The target, an (S)-ureidoglycine aminohydrolase cupin domain-containing protein from Euphyllophyta (possibly one domain of it): MADQEEPNPSREPNLHDIKVERRPPDSRLSELGVRSWPKWGCSPGKFPLKFEAQQTCYLLKGKVRAYAKGVSSSDEYVEFGAGDLVVIPKGLSCTWDVSSPVDKHYKFD

The starting design, a 70-residue minibinder: MEKKVFKSFEEFKKFLKEVFEEGKIAVFVSPGGQKLTLEPDEVDVDDDEDLRAYFEFIKKNGEYEAIEEQ

Predicted complex (target, then binder):
């Protein structure tokens, strides 16, 4: 029985706990109320970030590769961009390598 | 928490170097709620391209708070 492995509730979040829903349909965005969420953006760069609360965001523009904290280079990253709905877990530290300017709607849970 | 406004990139860079010389972490709270967290072990203060990106990030997203940790 290879059921899904649930993470230990006290375990530190890691990069692969980021959930990416690729290009959800407009009906899903409407159900979530995405367009009523506040907006945020940034220019390209490599930004060490800490997410103290879970963030759900929808990218209108941009391209991001998220790397684990303290990793200078790796084949291991989570990629997301324009049209993606992304959930970043509470407590995650990661580096966002932004290659195209980001414009997104976001909310905290 | 101390709100900080940098008049120039040079002022931002000087601030960051001073924080790192004290062994501290520079933390900037953005309106988006994620914290830009610059640690001496992971940030090269002589990499102006990266530092300018941090400066632009902070300026675009409003006021920020300095440092809480050693």
């Amino acid at each position: 029985m290879a059921d899904q492995e649930e993470p230990n509730p006290s375990r530190e979040p890691n990069l692969h706990d980021i959930k990416v829903e690729r290009r959800p349909p407009d009906s899903r965005l409407s159900e979530l109320g995405v367009r009523s969420w506040p907006k945020w953006g940034c220019s390209p760069g490599k930004f060490p970030l800490k997410f103290e609360a879970q963030q759900t965001c929808y990218l209108l523009k941009g391209k991001v590769r998220a790397y684990a904290k303290g990793v200078s280079s790796s084949d291991e990253y989570v990629e997301f961009g324009a049209g993606d709905l992304v959930v970043i877990p509470k407590g995650l530290s990661c580096t966002w390598d932004v290659s195209s300017p980001v414009d997104k709607h976001y909310k905290f849970d | 928490m101390e709100k900080k406004v940098f008049k120039s990139f040079e002022e931002f860079k000087k601030f960051l170097k001073e924080v790192f010389e004290e062994g501290k972490i520079a933390v900037f709270v953005s309106p988006g709620g994620q914290k830009l967290t610059l640690e001496p072990d992971e940030v090269d203060v002589d990499d102006d391209e990266d530092l300018r990106a941090y400066f632009e990030f902070i300026k675009k997203n409003g006021e920020y708070e300095a440092i809480e940790e050693q």

The site is formed mainly by target strands. The binder's second strand pairs with the backbone of target Pro48 and Lys50, while its second helix covers a hydrophobic patch of target Trp40, Cys42, Phe47 and Leu49. Target loop residues Glu52 and Lys69 provide salt bridges.

Nothing here is measured in a laboratory: structures and outcomes are both computed predictions. Each variant is built on and compared with the baseline, the best design so far.

## Variant 1

Glu39Phe/Phe57Val/Lys60Asn alters three binder contacts: Glu39 forms a salt bridge with target Lys69, Phe57 spans the hydrophobic patch, and Lys60 rests on target Gly41 and Cys42. The combined change greatly decreases predicted affinity. Phe39 touches target Lys69 without pairing charges, Val57 misses target Leu49, and Asn60 has no stable partner. These losses probably outweigh new hydrogen bonds elsewhere to target Lys104 and Tyr106.

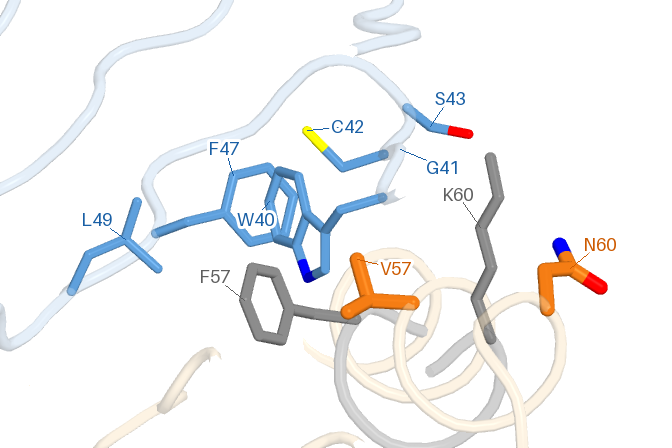
Phe57Val/Lys60Asn near target Trp40, Cys42 and Phe47, with old side chains in gray, new ones in orange and target residues in blue. Dashes in these pictures mark polar contacts in a single prediction; the description keeps to bonds found in a majority of the models.

## Variant 2

Before Gln34Glu/Thr37Val/Phe57Leu, binder Gln34 hydrogen-bonds to target Gln55 and touches target Trp40, Leu49 and Phe51. Binder Thr37 pairs with the backbone of target Pro48, and Phe57 covers the patch. With these changes, predicted affinity rises, and the variant becomes the baseline. Glu34 now hydrogen-bonds to target Trp40 as well as Gln55, Val37 keeps the pairing, and Leu57 covers the patch except target Leu49. The added bond and valine's preference for strands may both help, though neither is isolated.

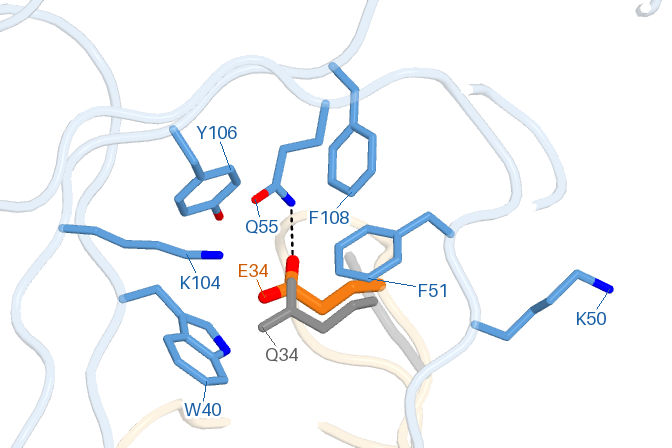
Gln34Glu near target Trp40, Phe51 and Gln55.

## Variant 3

Val37Tyr/Leu38Trp replaces two binder residues that meet target Pro48, by backbone pairing and by packing respectively. The pair is predicted to make the design bind much worse. No reliable bound arrangement emerges, so new contacts cannot be assigned. Two adjacent aromatic residues may be too bulky here.

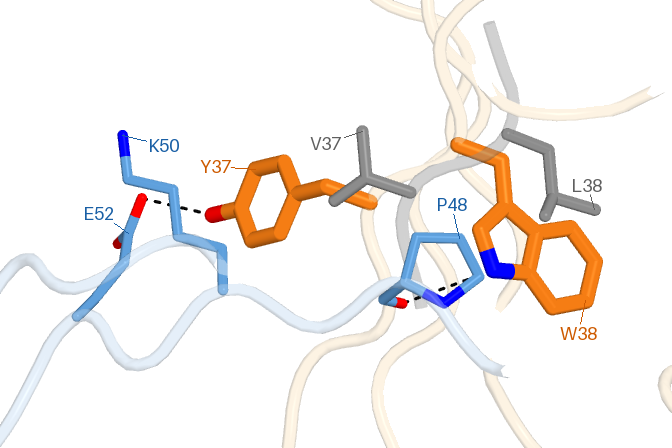
Val37Tyr/Leu38Trp near target Pro48 and Lys50.

## Variant 4

In Glu34Gly/Lys35Arg, the original glutamate contacts target Trp40, Phe51 and Gln55, while the lysine pairs with the backbone of target Lys50 and forms a salt bridge with target Glu52. The computed outcome for target engagement is a large loss. The binder cannot be placed with confidence. Since arginine preserves the charge, the likelier cause is glycine, which removes a side chain and tends to loosen strands.

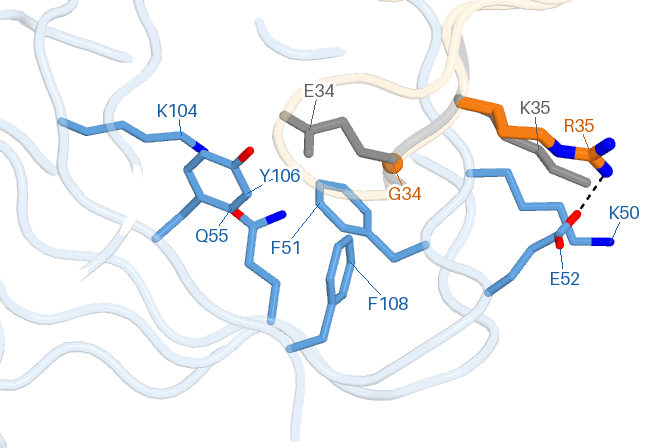
Glu34Gly/Lys35Arg near target Lys50, Phe51, Glu52 and Gln55.

## Variant 5

Leu36Ile/Glu39Leu changes the binder leucine lying against target Phe47, Pro48 and Leu49, and a glutamate paired with target Lys69. Predicted recognition of the target is far poorer than in the baseline. Ile36 only grazes target Pro48 and Leu49, and target Lys69 loses its salt bridges to binder positions 39 and 42. Looser packing and lost charge pairing plausibly both contribute.

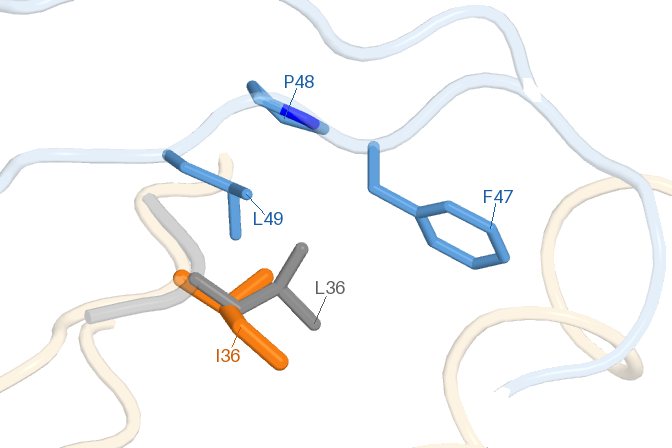
Leu36Ile near target Phe47, Pro48 and Leu49.

## Variant 6

Ser30Ala/Val37Ser involves binder Ser30, which has no consistent target contact, and Val37, which pairs with target Pro48. The change sharply decreases modelled affinity. Ser37 retains the backbone bond and Ala30 gains no partner, so the contacts do not explain the result. Both new residues favor strands less, which might destabilize the binder's sheet.

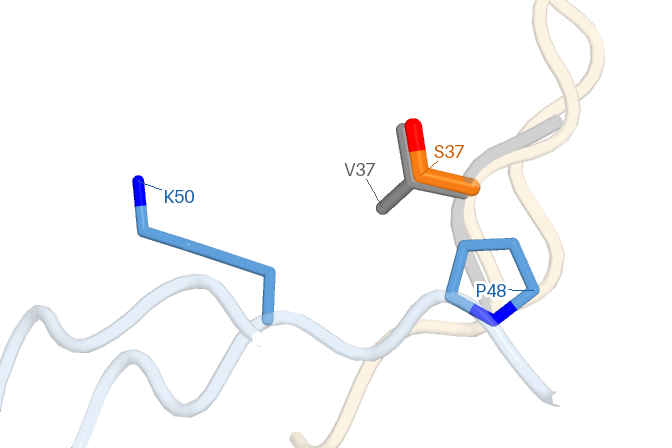
Val37Ser near target Pro48 and Lys50.

## Variant 7

Lys35Ala/Tyr54Phe replaces the binder lysine that meets target Lys50 and Glu52, and the tyrosine resting on target Phe47 and Pro48. With both introduced, predicted affinity rises, and this variant becomes the baseline. Ala35 gives up the salt bridge but keeps its backbone bond, Phe54 keeps the ring contacts, and binder Gly33 gains a backbone bond with target Glu52. Longer strand pairing may be responsible, as may removing a hydroxyl from a nonpolar contact.

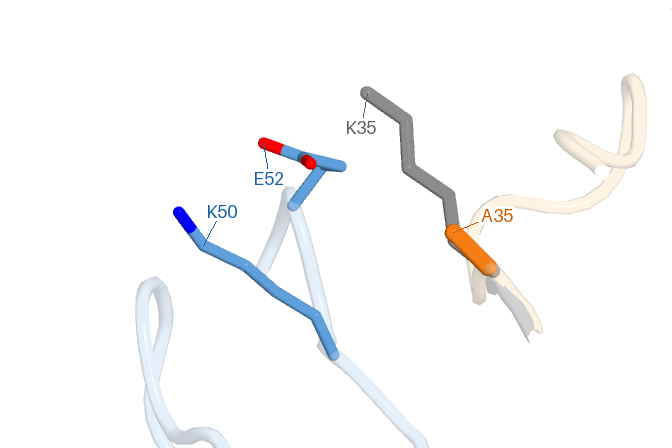
Lys35Ala near target Lys50 and Glu52.

## Variant 8

Leu36Ile/Ala53Ile/Phe54Tyr alters three binder residues that all touch target Phe47. Together they are expected to make binding much worse. Ile53 and Tyr54 keep their predecessors' partners, but Ile36 again scarcely reaches the target, and binder Glu42 again loses target Lys69. The repetition suggests that isoleucine, branched close to the backbone, fits position 36 poorly.

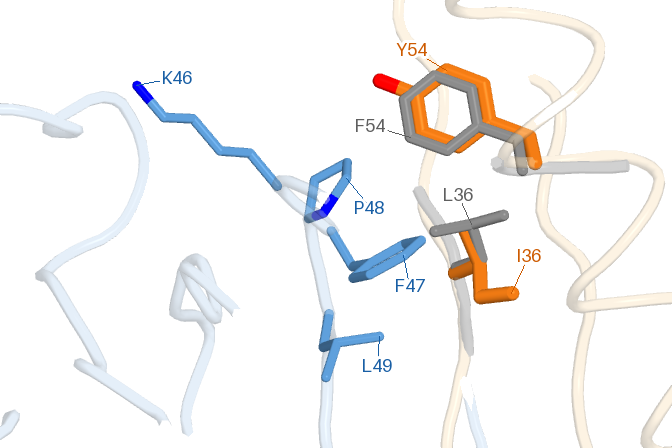
Leu36Ile/Phe54Tyr near target Phe47, Pro48 and Leu49.

## Variant 9

Glu34Tyr/Glu42Met replaces two binder glutamates, the first contacting target Trp40 and Phe51, the second target Lys69. The predicted outcome for engagement is a large loss. The binder docks differently, with Tyr34 on target Cys42 and Pro101, and Met42 meeting target Trp40, Lys50, Tyr106 and Phe108. One or both glutamates may help set the baseline orientation.

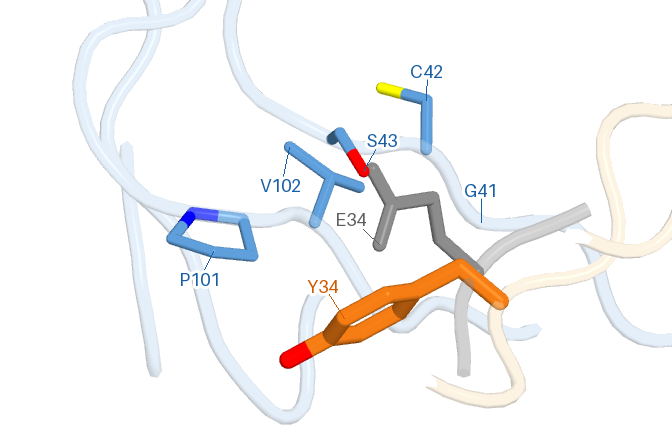
Glu34Tyr near target Cys42 and Pro101, with the old binder laid onto the new pose.

## Variant 10

In Lys14Arg/Ala53Ser/Glu68Leu, only the original alanine has a steady partner, target Phe47. Modelled recognition is poorer than in the baseline. Ser53 keeps that contact and the other two positions gain none, so the interface offers no clear explanation.

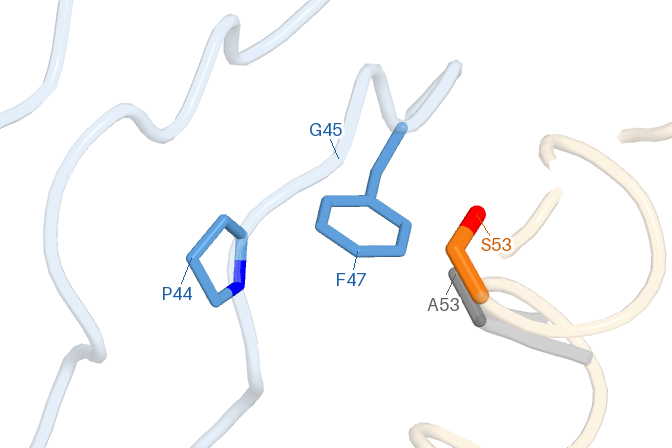
Ala53Ser near target Pro44, Gly45 and Phe47.

## Variant 11

Glu34Tyr/Ala35Arg/Leu36Ile rewrites a stretch of binder strand that contacts target Trp40 and Phe47 through Phe51. The change greatly decreases predicted affinity. Tyr34 hydrogen-bonds to target Trp40, and Arg35 restores the salt bridge with target Glu52. However, Ile36 hardly makes contact, binder Glu42 loses target Lys69, and binder Tyr64 loses a hydrogen bond to target Trp40. Isoleucine is again a suspect, though it is not tested alone.

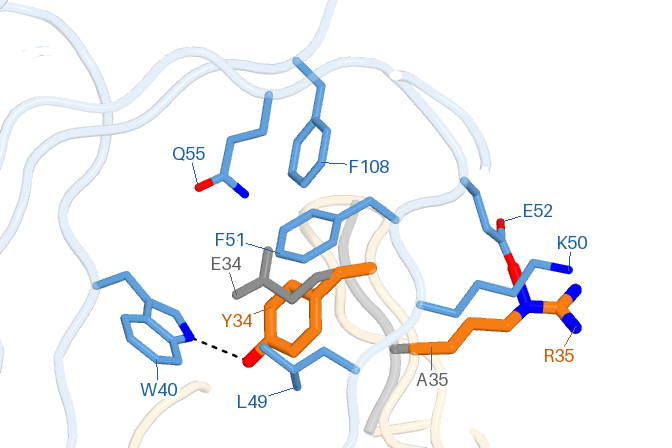
Glu34Tyr/Ala35Arg near target Trp40, Phe51 and Glu52.

## Variant 12

Glu34Asp/Leu57Ser shortens binder Glu34, which hydrogen-bonds to target Trp40, and binder Leu57, which covers target Trp40, Cys42 and Phe47. With both introduced, computed affinity falls steeply. Asp34 touches only target Phe51, Ser57 touches only target Phe47, and binder Leu36 loses target Leu49. The shorter side chains apparently cannot reach target Trp40.

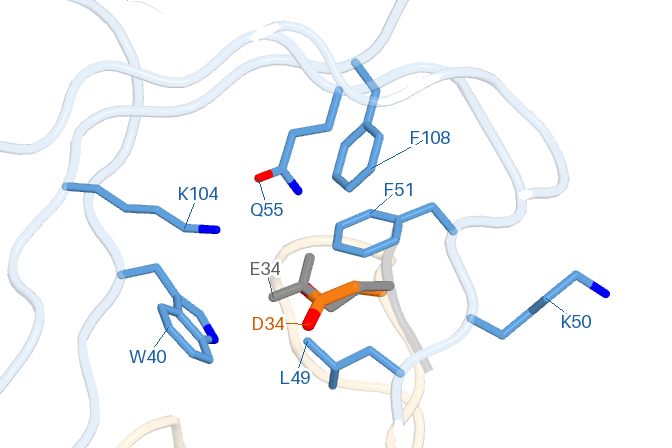
Glu34Asp near target Trp40, Leu49 and Phe51.

## Variant 13

Glu34Ile/Leu57Met replaces the same two binder partners of target Trp40. The pair is predicted to make the design bind worse. Met57 retains leucine's contacts, while Ile34 lies against target Trp40, Phe51 and Phe108 without a hydrogen bond. Nonpolar packing seems not to substitute for that bond, although methionine's flexibility may also carry a cost.

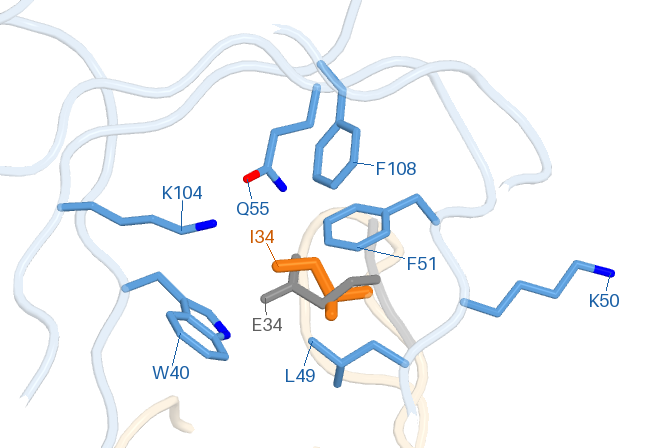
Glu34Ile near target Trp40, Phe51 and Phe108.

## Variant 14

Ala53Ser/Lys59Met changes the binder's second helix, where Ala53 touches target Phe47 and Lys59 has no regular target partner. Predicted engagement is essentially unchanged, and the baseline is retained. The contacts also stay the same. Serine thus appears tolerated, which suggests that the loss in variant 10 involves its other changes.

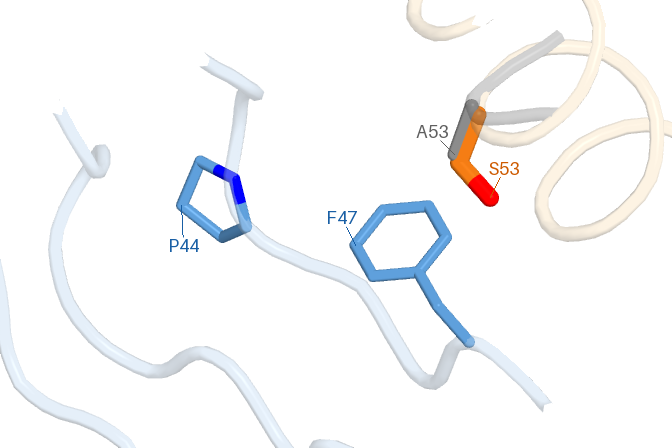
Ala53Ser near target Pro44 and Phe47.

## Variant 15

Leu36Met/Phe54Val replaces two binder residues that both lie against target Phe47 and Pro48. Predicted recognition is far poorer than in the baseline. Met36 preserves all of leucine's partners, whereas Val54 no longer reaches target Pro48. Loss of the aromatic ring is the more apparent cause, but methionine may contribute.

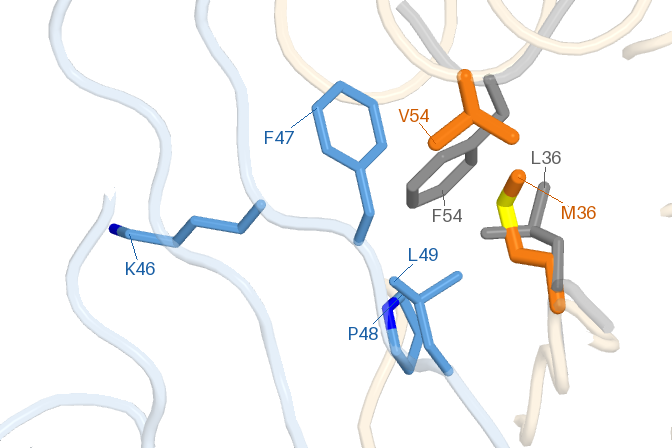
Leu36Met/Phe54Val near target Phe47, Pro48 and Leu49.

## Variant 16

Gly33Ser/Glu34Arg/Leu57Lys alters the binder's backbone partner for target Glu52 and two side chains that meet target Trp40. The change strongly decreases expected affinity. The binder's placement is too uncertain to assign contacts. Reversing the charge at position 34 and putting lysine on the hydrophobic patch are both plausible causes.

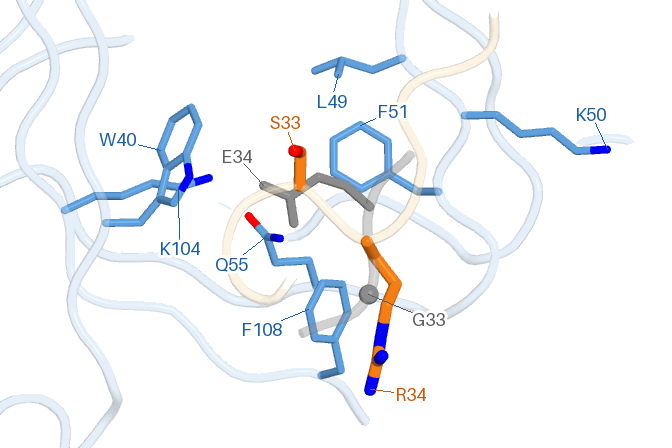
Gly33Ser/Glu34Arg near target Trp40, Phe51 and Lys104.

## Variant 17

In Glu34Asp/Phe54Tyr, the original glutamate contacts target Trp40 and Phe51, and the phenylalanine target Phe47 and Pro48. With these changes, predicted affinity falls. Asp34 again lacks the bond to target Trp40, while Tyr54 keeps the ring contacts, so either the lost bond or the added hydroxyl could be responsible. The fall is smaller than in variant 12, suggesting that Ser57 adds to the loss there.

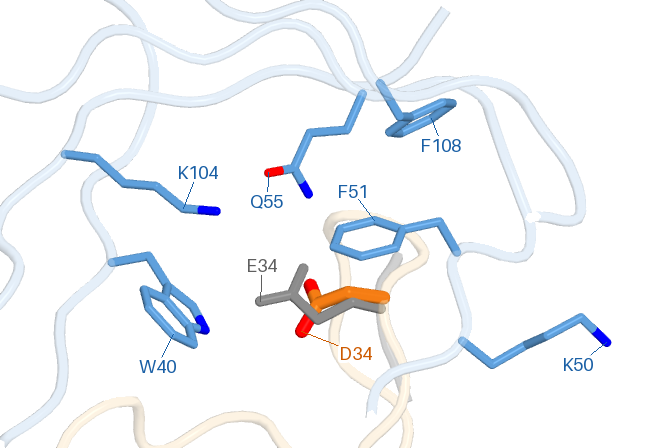
Glu34Asp near target Trp40, Phe51 and Gln55.

## Variant 18

Ala35Phe/Ala53Tyr enlarges two binder alanines, one paired with the backbone of target Lys50 and one touching target Phe47. The pair is predicted to make binding much worse. Phe35 lies on target Lys50 and Glu52, and Tyr53 extends to target Gly45 and Lys46. However, binder Gly33 and Tyr64 lose their hydrogen bonds to target Glu52 and Trp40 respectively. The rings may shift the binder enough to break these bonds.

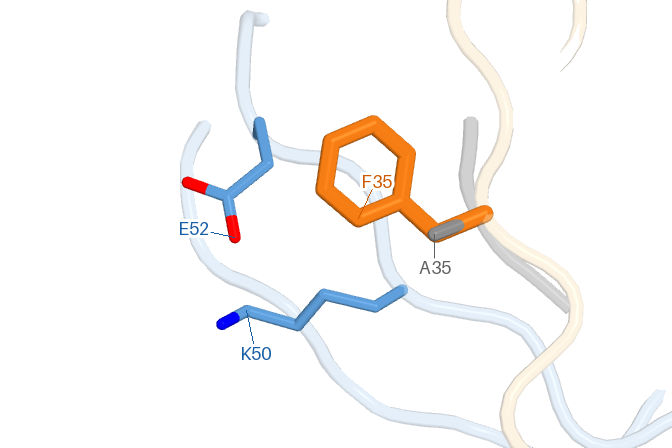
Ala35Phe near target Lys50 and Glu52.

## Final design

The best design carries Gln34Glu/Lys35Ala/Thr37Val/Tyr54Phe/Phe57Leu, from variants 2 and 7. Its interface is modelled with confidence, and it is predicted to bind far better than the starting design.

Its sequence: MEKKVFKSFEEFKKFLKEVFEEGKIAVFVSPGGEALVLEPDEVDVDDDEDLRAFFELIKKNGEYEAIEEQ

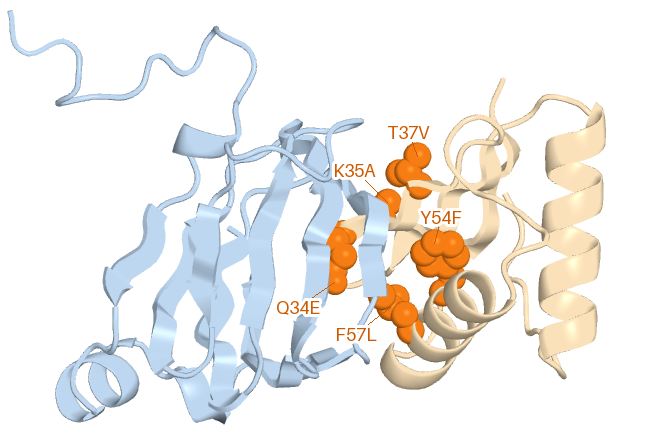
The final complex, with the target in pale blue, the binder in pale orange and side chains that differ from the start as orange spheres.

## What the target wants

The predictions favor a binder strand whose positions 33, 35 and 37 pair with the backbone of target Glu52, Lys50 and Pro48. Glycine, alanine and valine serve there, and position 35 needs no salt bridge. Between them, the preferred side chains are glutamate at 34, long enough to hydrogen-bond to target Trp40, and leucine at 36, against target Phe47, Pro48 and Leu49.

On the binder helix, the predictions favor a small residue at 53, phenylalanine at 54 and leucine at 57, all around target Phe47. Binder Glu39 and Glu42 complement target Lys69, while binder Asn61 and Tyr64, neither of them varied, meet target Trp40.

Features to avoid appear to be isoleucine at 36, serine at 37, short or charged residues at 57, replacement of the interface glutamates, and paired aromatics at 37 and 38 or at 35 and 53. Because every variant combines changes, these preferences for individual positions remain inferences.